A binder for this site on bacterial thioredoxin had to solve a problem of mixed chemistry. The surface, made of loops and nearby stretches of helix, set a tryptophan and several aliphatic side chains beside carboxylates, amides and hydroxyls. Covering nonpolar groups is generally favorable, but polar groups that lose their water need new partners.

The target sequence was: MAVQHINDDEYDKLVKEGKPLVVDFWAPWCGPCRMIGPIFEEISNTLGDKVTFAKINVDENQKAASQNGVTSIPSIIFFKDGKRIDTLIGAVPKPMLEQKIKAVFAIQ

The starting binder, a nanobody, was: QVQLVESGGGLVQPRGSLRLSCAASGFTVSKYFMSWYRQAPGKEREMVSTIFGKKGFTNYSDSVKGRFTISRDNAKNTVYLHMNSLKPEDTAVYYCNAGGYSDNPWGQGTQVTVSS

The predicted pose of the binder on its target:
């Protein structure tokens, strides 16, 4: 499963669909975001059938970041049933991010 | 070395105005989420306003929306908070912060006191 590259309108649609969703808020100028990007993609290849993976560029898309009160990037925000259920701020190693995604969505 | 220096605080009457400044060194403000936070005595620090992205997108807490304006001057590497229609509940120490990078310290802050 590929990470979806979304804009604000697509973000709103995905959240409203209510399925397990994890969104990477990033920007091209953000060094730590470049570290997370490949890790996020790798995890989507193993968990993408159970969780929707998306990334949104905050340099081009103001609304989603503003609505979620984003004050730093990378921010990984978790949604289910149309609601934000968790947030992870900052770059972390792949095992930590994968474990977080599994825990948030109760995936074995 | 990263540093953030807040200034421009003071004593002001209700409905008055102040402009706070956050001078940054050691990094470029346009490459960060630059935020103002405030902390009143006995309360937790809360976000007030943020400016981010190359276009300078802004966000405000509900308590200050319509009264405060955040801006930045990339040439001076400085972020501003223009505060209008000040209320006694705006009394706090105001801090700026650069979000998204782990080594960014908080400054000493600048005191804003709105007389009752």
């Amino acid at each position: 499963m590929a990470v979806q590259h979304i804009n604000d309108d697509e973000y709103d649609k995905l959240v409203k669909e209510g399925k397990p969703l994890v969104v990477d808020f990033w920007a091209p100028w953000c060094g730590p975001c470049r570290m997370i990007g490949p890790i996020f993609e790798e995890i989507s290849n193993t968990l993408g059938d159970k969780v929707t993976f998306a990334k949104i560029n905050v340099d081009e898309n103001q609304k989603a970041a503003s609505q979620n009160g984003v004050t730093s990037i990378p921010s990984i925000i978790f949604f289910k049933d149309g609601k934000r259920i968790d947030t992870l701020i900052g770059a972390v190693p792949k095992p930590m991010l994968e474990q977080k995604i599994k825990a948030v969505f109760a995936i074995q | 070395q990263v540093q953030l220096v807040e200034s421009g605080g003071g004593l002001v009457q209700p409905r008055g105005s102040l402009r706070l400044s956050c001078a940054a060194s050691g990094f470029t403000v346009s490459k960060y989420f630059m935020s103002w936070y405030r902390q009143a005595p006995g309360k937790e620090r809360e976000m007030v306003s943020t400016i981010f992205g190359k276009k300078g997108f802004t966000n405000y807490s509900d308590s200050v929306k319509g009264r405060f304006t955040i801006s930045r001057d990339n040439a001076k590497n400085t972020v501003y908070l223009h505060m209008n229609s000040l209320k006694p509940e705006d009394t706090a120490v105001y801090y700026c912060n650069a979000g998204g990078y782990s080594d960014n310290p908080w400054g000493q802050g600048t005191q804003v006191t709105v007389s009752s």

Nothing was measured in the laboratory; all structures and outcomes were computed predictions. Residues were numbered sequentially along each chain, without an antibody numbering scheme.

In the starting model, binder F33 in CDR1 lay against target W29, V58, V70, T71, S72 and I73, and binder K31 also met W29. From CDR2, F52 contacted target V58, Q62 and A65, K54 met D59, F57 and T58 met Q62, and N59 hydrogen-bonded to the backbone of S66. Binder framework residue Y37 hydrogen-bonded to target T71. This design served as the first lead, and each mutant was built on the current lead and compared with it.

Against the current lead, the K54E+F57L mutant lost on predicted affinity. Binder K54 had rested against target D59 and made a backbone hydrogen bond to it, while F57 had covered target Q62. The mutant could not be placed reliably. Repulsion between the new glutamate and D59 was plausible, but could not be separated from the loss of the ring.

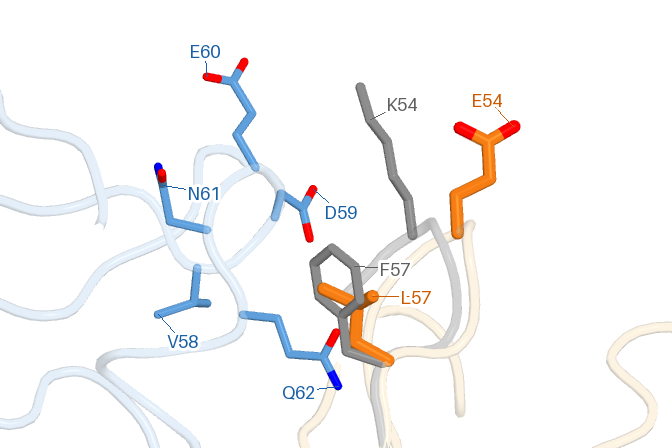
K54E+F57L is laid onto the earlier design's pose, with old side chains in gray, new ones in orange and target residues V58 to Q62 in blue. Only one of the repeated predictions is pictured each time, with dashes for its possible hydrogen bonds; the text follows the consensus of the predictions, so the two can differ.

With F57R+G100D installed, the design was predicted to be an inferior binder. The phenyl ring beside target Q62 became a flexible cation, and a CDR3 glycine that had grazed target P32, S72 and I73 became an anion. No dependable complex emerged to show which charge was the more costly.

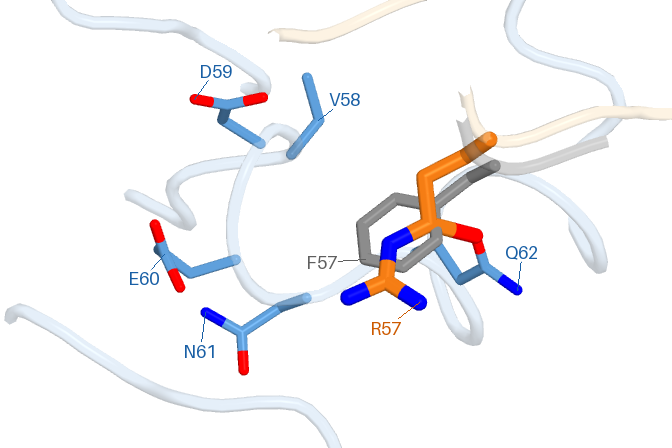
F57R is shown with target residues V58 to Q62.

Y32Q+F33I made the nanobody bind worse in the prediction. In CDR1, Y32 had only brushed target W29, whereas F33 had spanned the patch from W29 to I73. A short, branched isoleucine might have covered that patch poorly, although the paired change and an uncertain pose left this an inference.

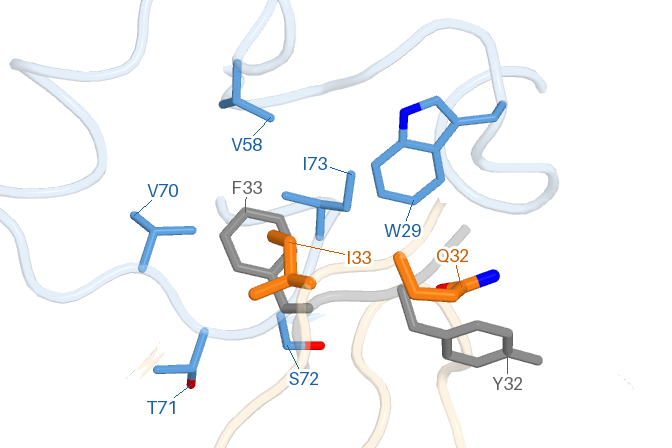
Y32Q+F33I is shown with target W29, V58 and V70 to I73.

F33M+S35I, compared with the current lead, was computed to be weaker. Methionine kept binder position 33 nonpolar but gave up a rigid, flat face, and isoleucine added bulk where binder S35 had lightly touched target T71. Either could have disturbed the fit, and the new contacts were unresolved.

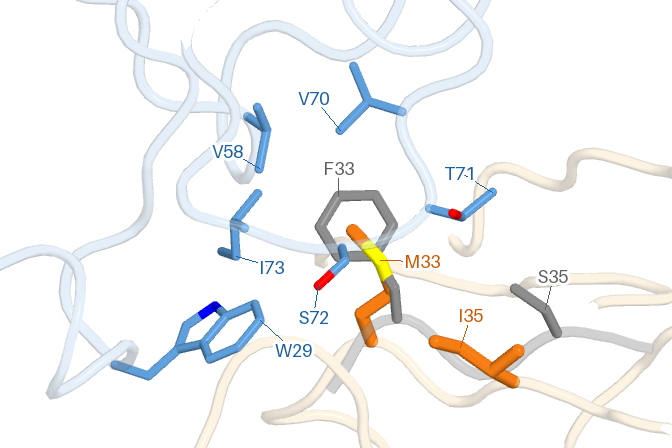
F33M+S35I is shown with target W29, V58 and V70 to I73.

When introduced into this binder, F57Q+G100A impaired predicted binding. A polar amide replaced the ring on target Q62, and a methyl group was added near target S72 and I73. Lost aromatic packing was one reasonable reading, but there was no trustworthy geometry to check it against.

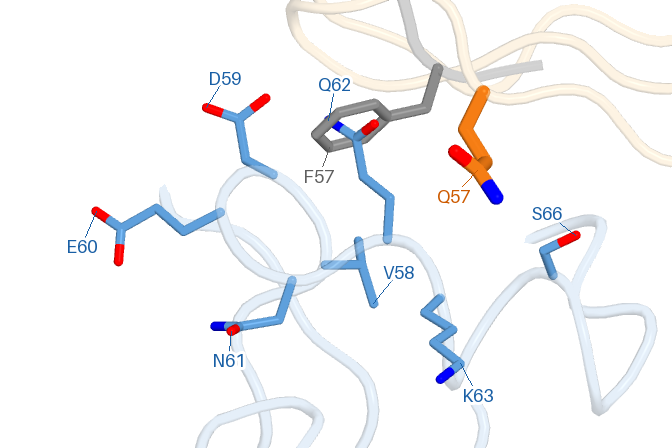
F57Q is shown with target V58 to K63 and S66.

With K31Y+K54Q, the binder was expected to bind less tightly. It gave up two lysines, one lying along target W29 and the other beside target D59. Lysine can suit both an indole face and an acidic neighbor, so either loss might have mattered. How the mutant would sit remained unclear.

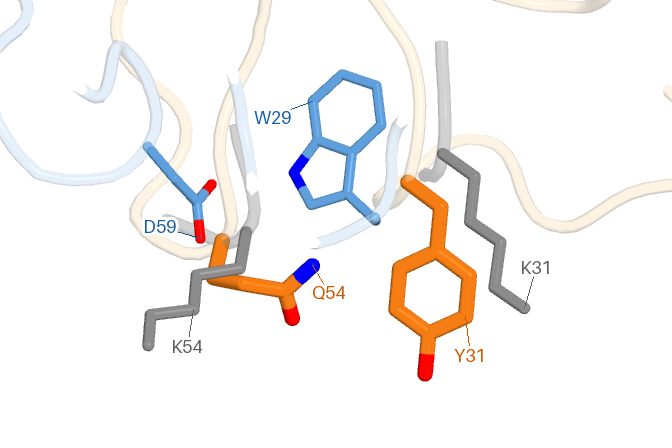
K31Y+K54Q is shown with target W29 and D59.

Against the current lead, the K54R+G100S mutant won on predicted affinity. Binder R54 kept the packing and backbone hydrogen bond with target D59 and added a salt bridge, an interaction well suited to its broad guanidinium group. Binder S100 only skimmed target S72 and I73, while F57 gained contact with target N61. The salt bridge was the likelier explanation, though this pair did not isolate it. Both substitutions were carried forward.

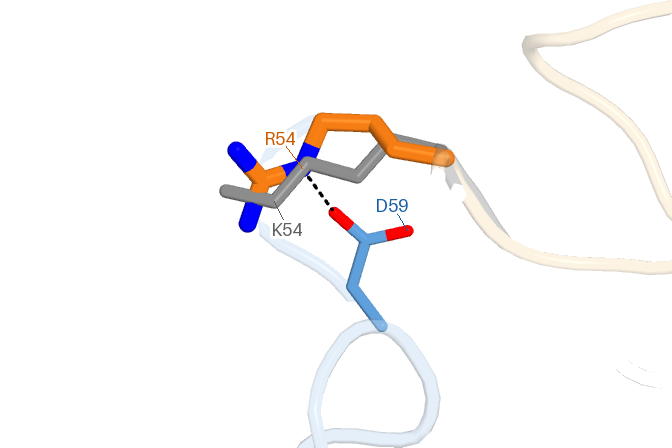
K54R is shown with target D59.

With F57K installed, the design was predicted to be a far inferior binder. In the current lead, F57 lay across target E60, N61 and Q62; with lysine, no convincing pose was found. A positive charge might have seemed attractive near E60, but this single substitution suggested that the ring's packing was worth much more.

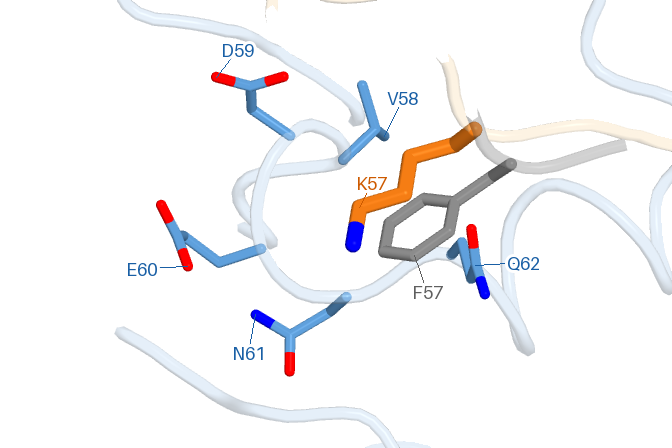
F57K is shown with target residues V58 to Q62.

F57R+S100G made the nanobody bind far worse in the model. Binder position 100 returned to glycine, removing a side chain that scarcely reached target S72 and I73, and arginine replaced the ring over target E60 to Q62. The complex was poorly defined, but the earlier F57K result pointed suspicion toward position 57.

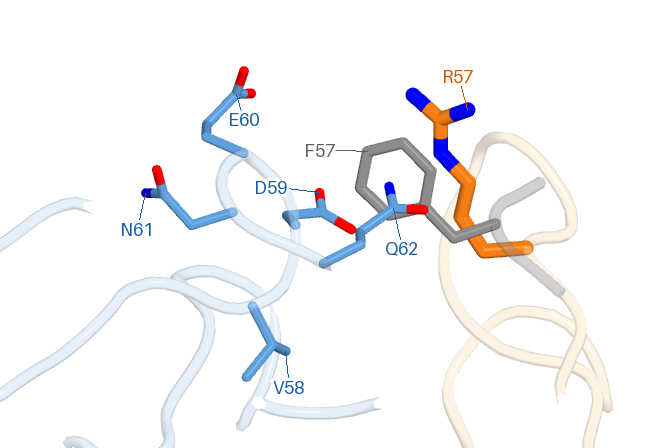
F57R is shown beside the target stretch from V58 to Q62.

R54Q+T58L, set against the current lead, was computed to be far weaker. Neutral glutamine could not reproduce the salt bridge from binder R54 to target D59. Binder T58 had bonded to target Q62 through its backbone, which leucine could in principle also do, unless it shifted the local conformation. Without a reliable structure, the two effects stayed entangled.

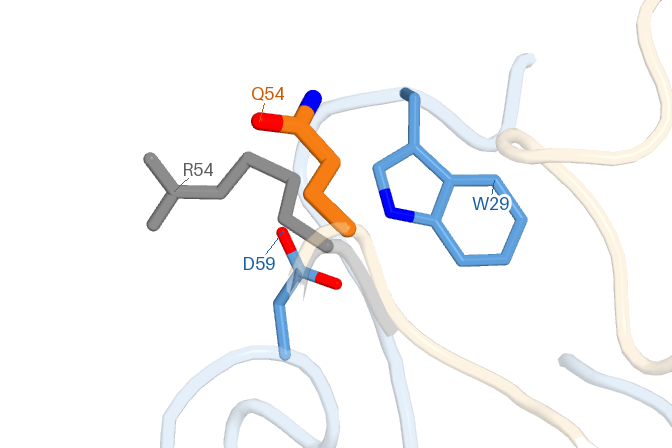
R54Q is shown with target W29 and D59.

When introduced together, F33R+Y101R severely impaired predicted binding. Binder F33 had occupied the largely nonpolar patch around target V58, V70 and I73, and Y101 in CDR3 had leaned on target P32. The mutant had no settled placement. Burying charges at these sites would probably have cost hydration with little in return.

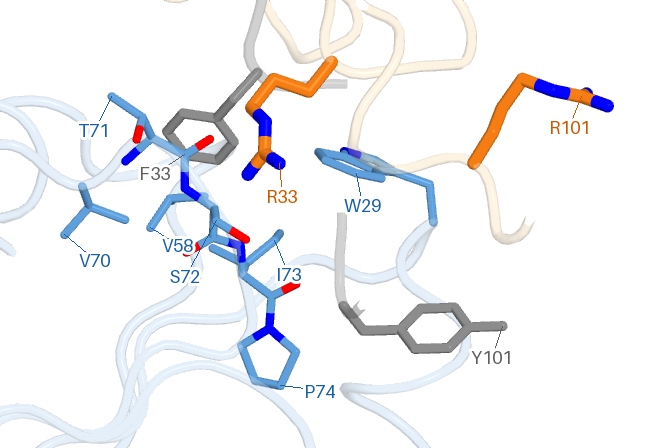
F33R+Y101R is shown with target W29, V58 and V70 to P74.

With F33W+F57I, the binder was expected to bind much less tightly. Both new side chains were hydrophobic, yet no credible arrangement resulted. Tryptophan might have crowded the space between target W29 and I73, or isoleucine might have covered E60 to Q62 inadequately. Shape appeared to matter as well as nonpolar character.

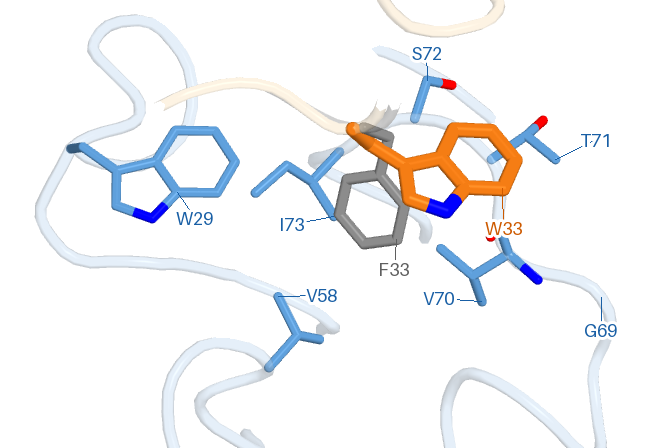
F33W is laid onto the earlier design's pose, with target W29, V58 and G69 to I73.

Against the current lead, the S35N+F52Y mutant won on modelled affinity. Where binder S35 had hardly reached target T71, the longer N35 nestled against it and hydrogen-bonded to its backbone. Binder F52 had contacted target Q62 and A65; Y52 instead met V58 and hydrogen-bonded to the backbone of Q62. Binder F57 lost its contact with target N61. Each substitution supplied a partner for a main-chain polar group, so either or both could have helped, and both entered the lead.

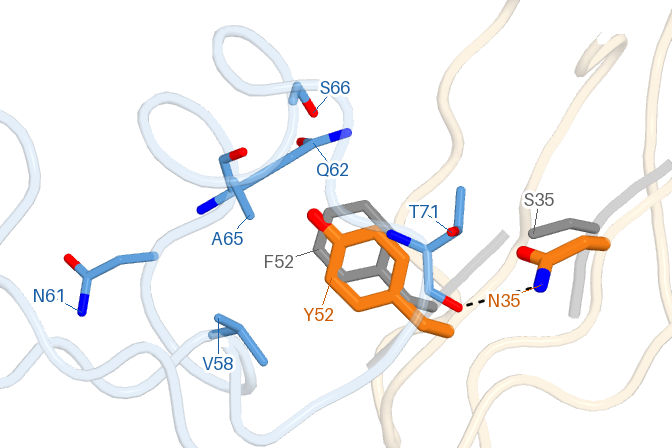
S35N+F52Y is shown with target V58, N61, Q62, A65, S66 and T71.

With F57G+T58P installed, the design was predicted to be a much poorer binder. Glycine removed the side chain covering target E60 and Q62. Proline, which restricts the backbone and lacks an amide hydrogen, replaced a residue whose backbone had bonded to Q62. The pose was indeterminate, but either change could have disrupted this part of CDR2.

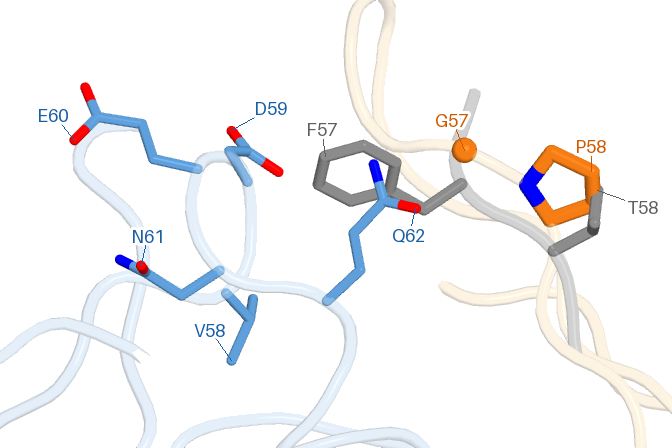
F57G+T58P is shown with target residues V58 to Q62.

Y32T made the nanobody bind far better in the prediction. Threonine, like tyrosine before it, made only glancing contact with target W29. Its binder neighbor K31, however, recovered packing against W29 that had lapsed since the starting design. The smaller residue might have let CDR1 settle differently, but the contacts did not explain so large a gain. Y32T was kept.

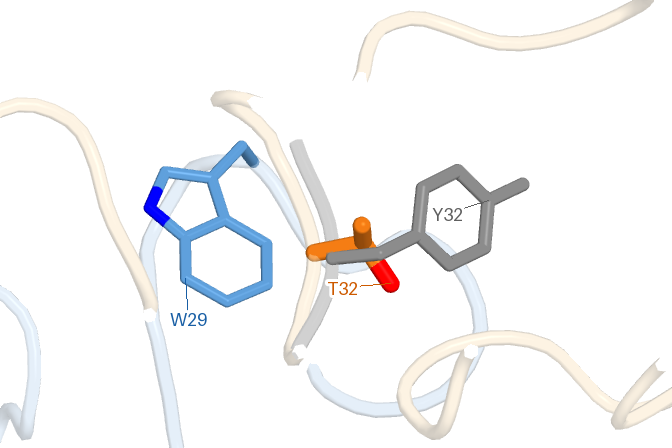
Y32T is shown with target W29.

R54P+F57L, compared with the current lead, was computed to be weaker. Binder R54 by then formed salt bridges with both target D59 and E60; proline gave up these and the backbone hydrogen bond, and touched target W29 instead. Binder L57 met target D59 and Q62 in place of E60 and Q62. Elsewhere in the binder, K55 gained a hydrogen bond to the D59 backbone, but K31 lost W29, F33 lost V58 and Y52 lost its bond to Q62. The cost therefore seemed spread across the interface.

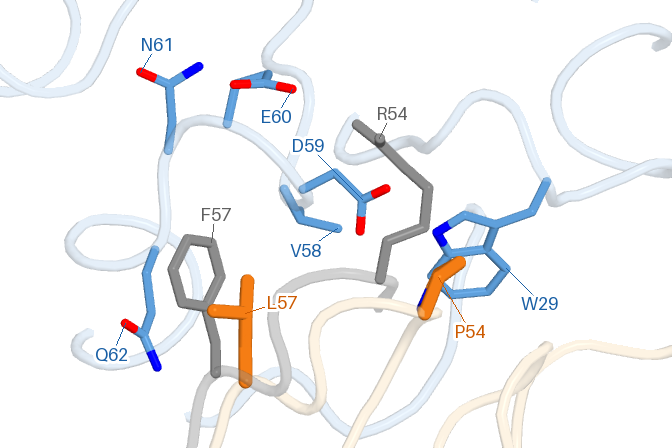
R54P+F57L is shown with target W29 and V58 to Q62.

When introduced into CDR3, G99F greatly impaired predicted binding. Binder G99 had made a backbone-to-backbone hydrogen bond with target I73. Phenylalanine lay against S72 and I73, but that bond disappeared, as did the contact between binder framework M47 and target T71. The added bulk probably held the two main chains apart.

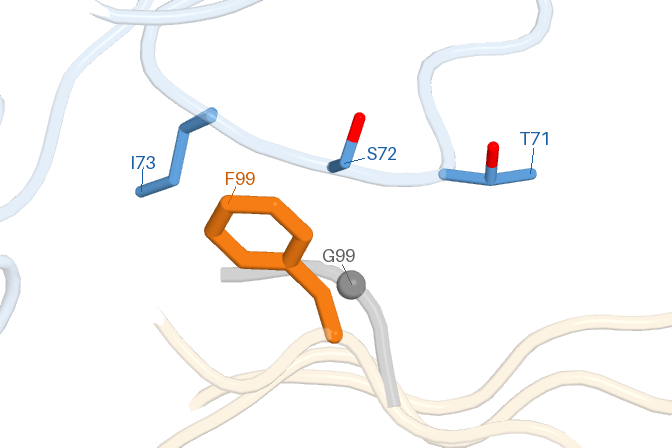
G99F is shown with target T71, S72 and I73.

With F57W, the binder was expected to bind far less tightly. The indole retained contact with target Q62 but lost E60, and binder M47 again parted from target T71. Aromatic character alone was evidently insufficient; the larger ring might have altered how the whole binder sat.

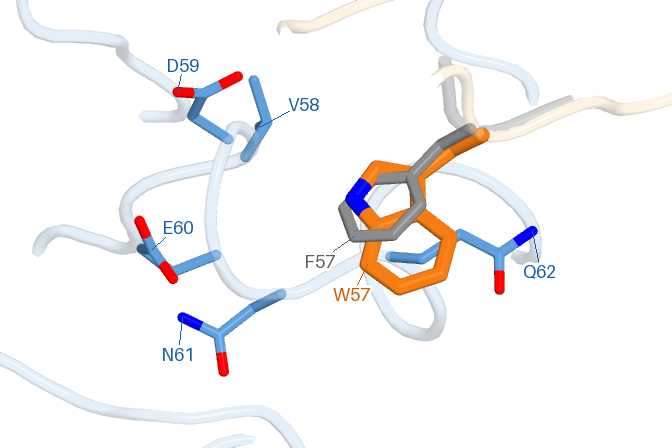
F57W is shown with target residues V58 to Q62.

Against the current lead, the R54K mutant lost heavily on predicted affinity. Lysine preserved the backbone hydrogen bond to target D59, but lost the packing there and the salt bridges to D59 and E60. Because the charge was unchanged, this single substitution suggested that arginine's reach and hydrogen-bonding geometry made the difference.

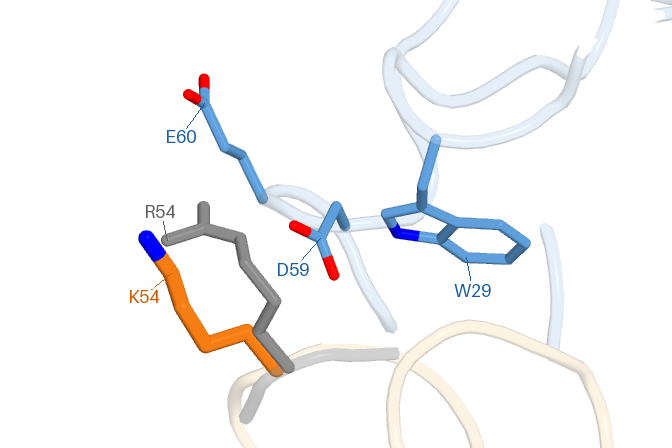
R54K is shown with target W29, D59 and E60.

The best design overall was the lead established by Y32T. It carried Y32T+S35N+F52Y+K54R+G100S, had a confidently modelled interface and was predicted to bind far better than the starting nanobody.

Its sequence was: QVQLVESGGGLVQPRGSLRLSCAASGFTVSKTFMNWYRQAPGKEREMVSTIYGRKGFTNYSDSVKGRFTISRDNAKNTVYLHMNSLKPEDTAVYYCNAGSYSDNPWGQGTQVTVSS

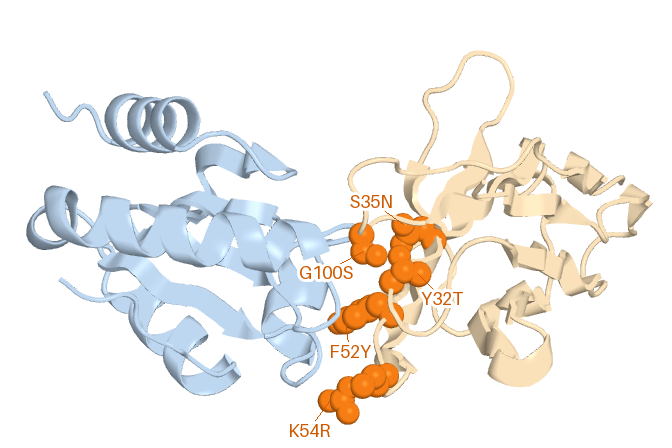
The whole final complex is shown with the target in pale blue, the binder in pale orange and the side chains that differ from the start as orange spheres.

The predictions favored phenylalanine at binder position 33, over target W29, V58 and V70 to I73, and at position 57, over E60 and Q62. Every mutant that replaced either ring fared worse, although only position 57 was changed alone. They also favored arginine at binder position 54 for the acidic pair D59 and E60, glycine at 99 for a close approach to the I73 backbone, and threonine over tyrosine at 32, beside the K31 contact with W29. Binder N35 and Y52, supported as a pair, offered hydrogen bonds to the target backbone and complemented the polar contacts of Y37, T58 and N59. S100 had no separately demonstrated role.

The changes to avoid, on this computed evidence, were charged or differently shaped replacements for the two phenylalanines, bulk at position 99, and loss of the guanidinium group at position 54, even in exchange for another positive charge.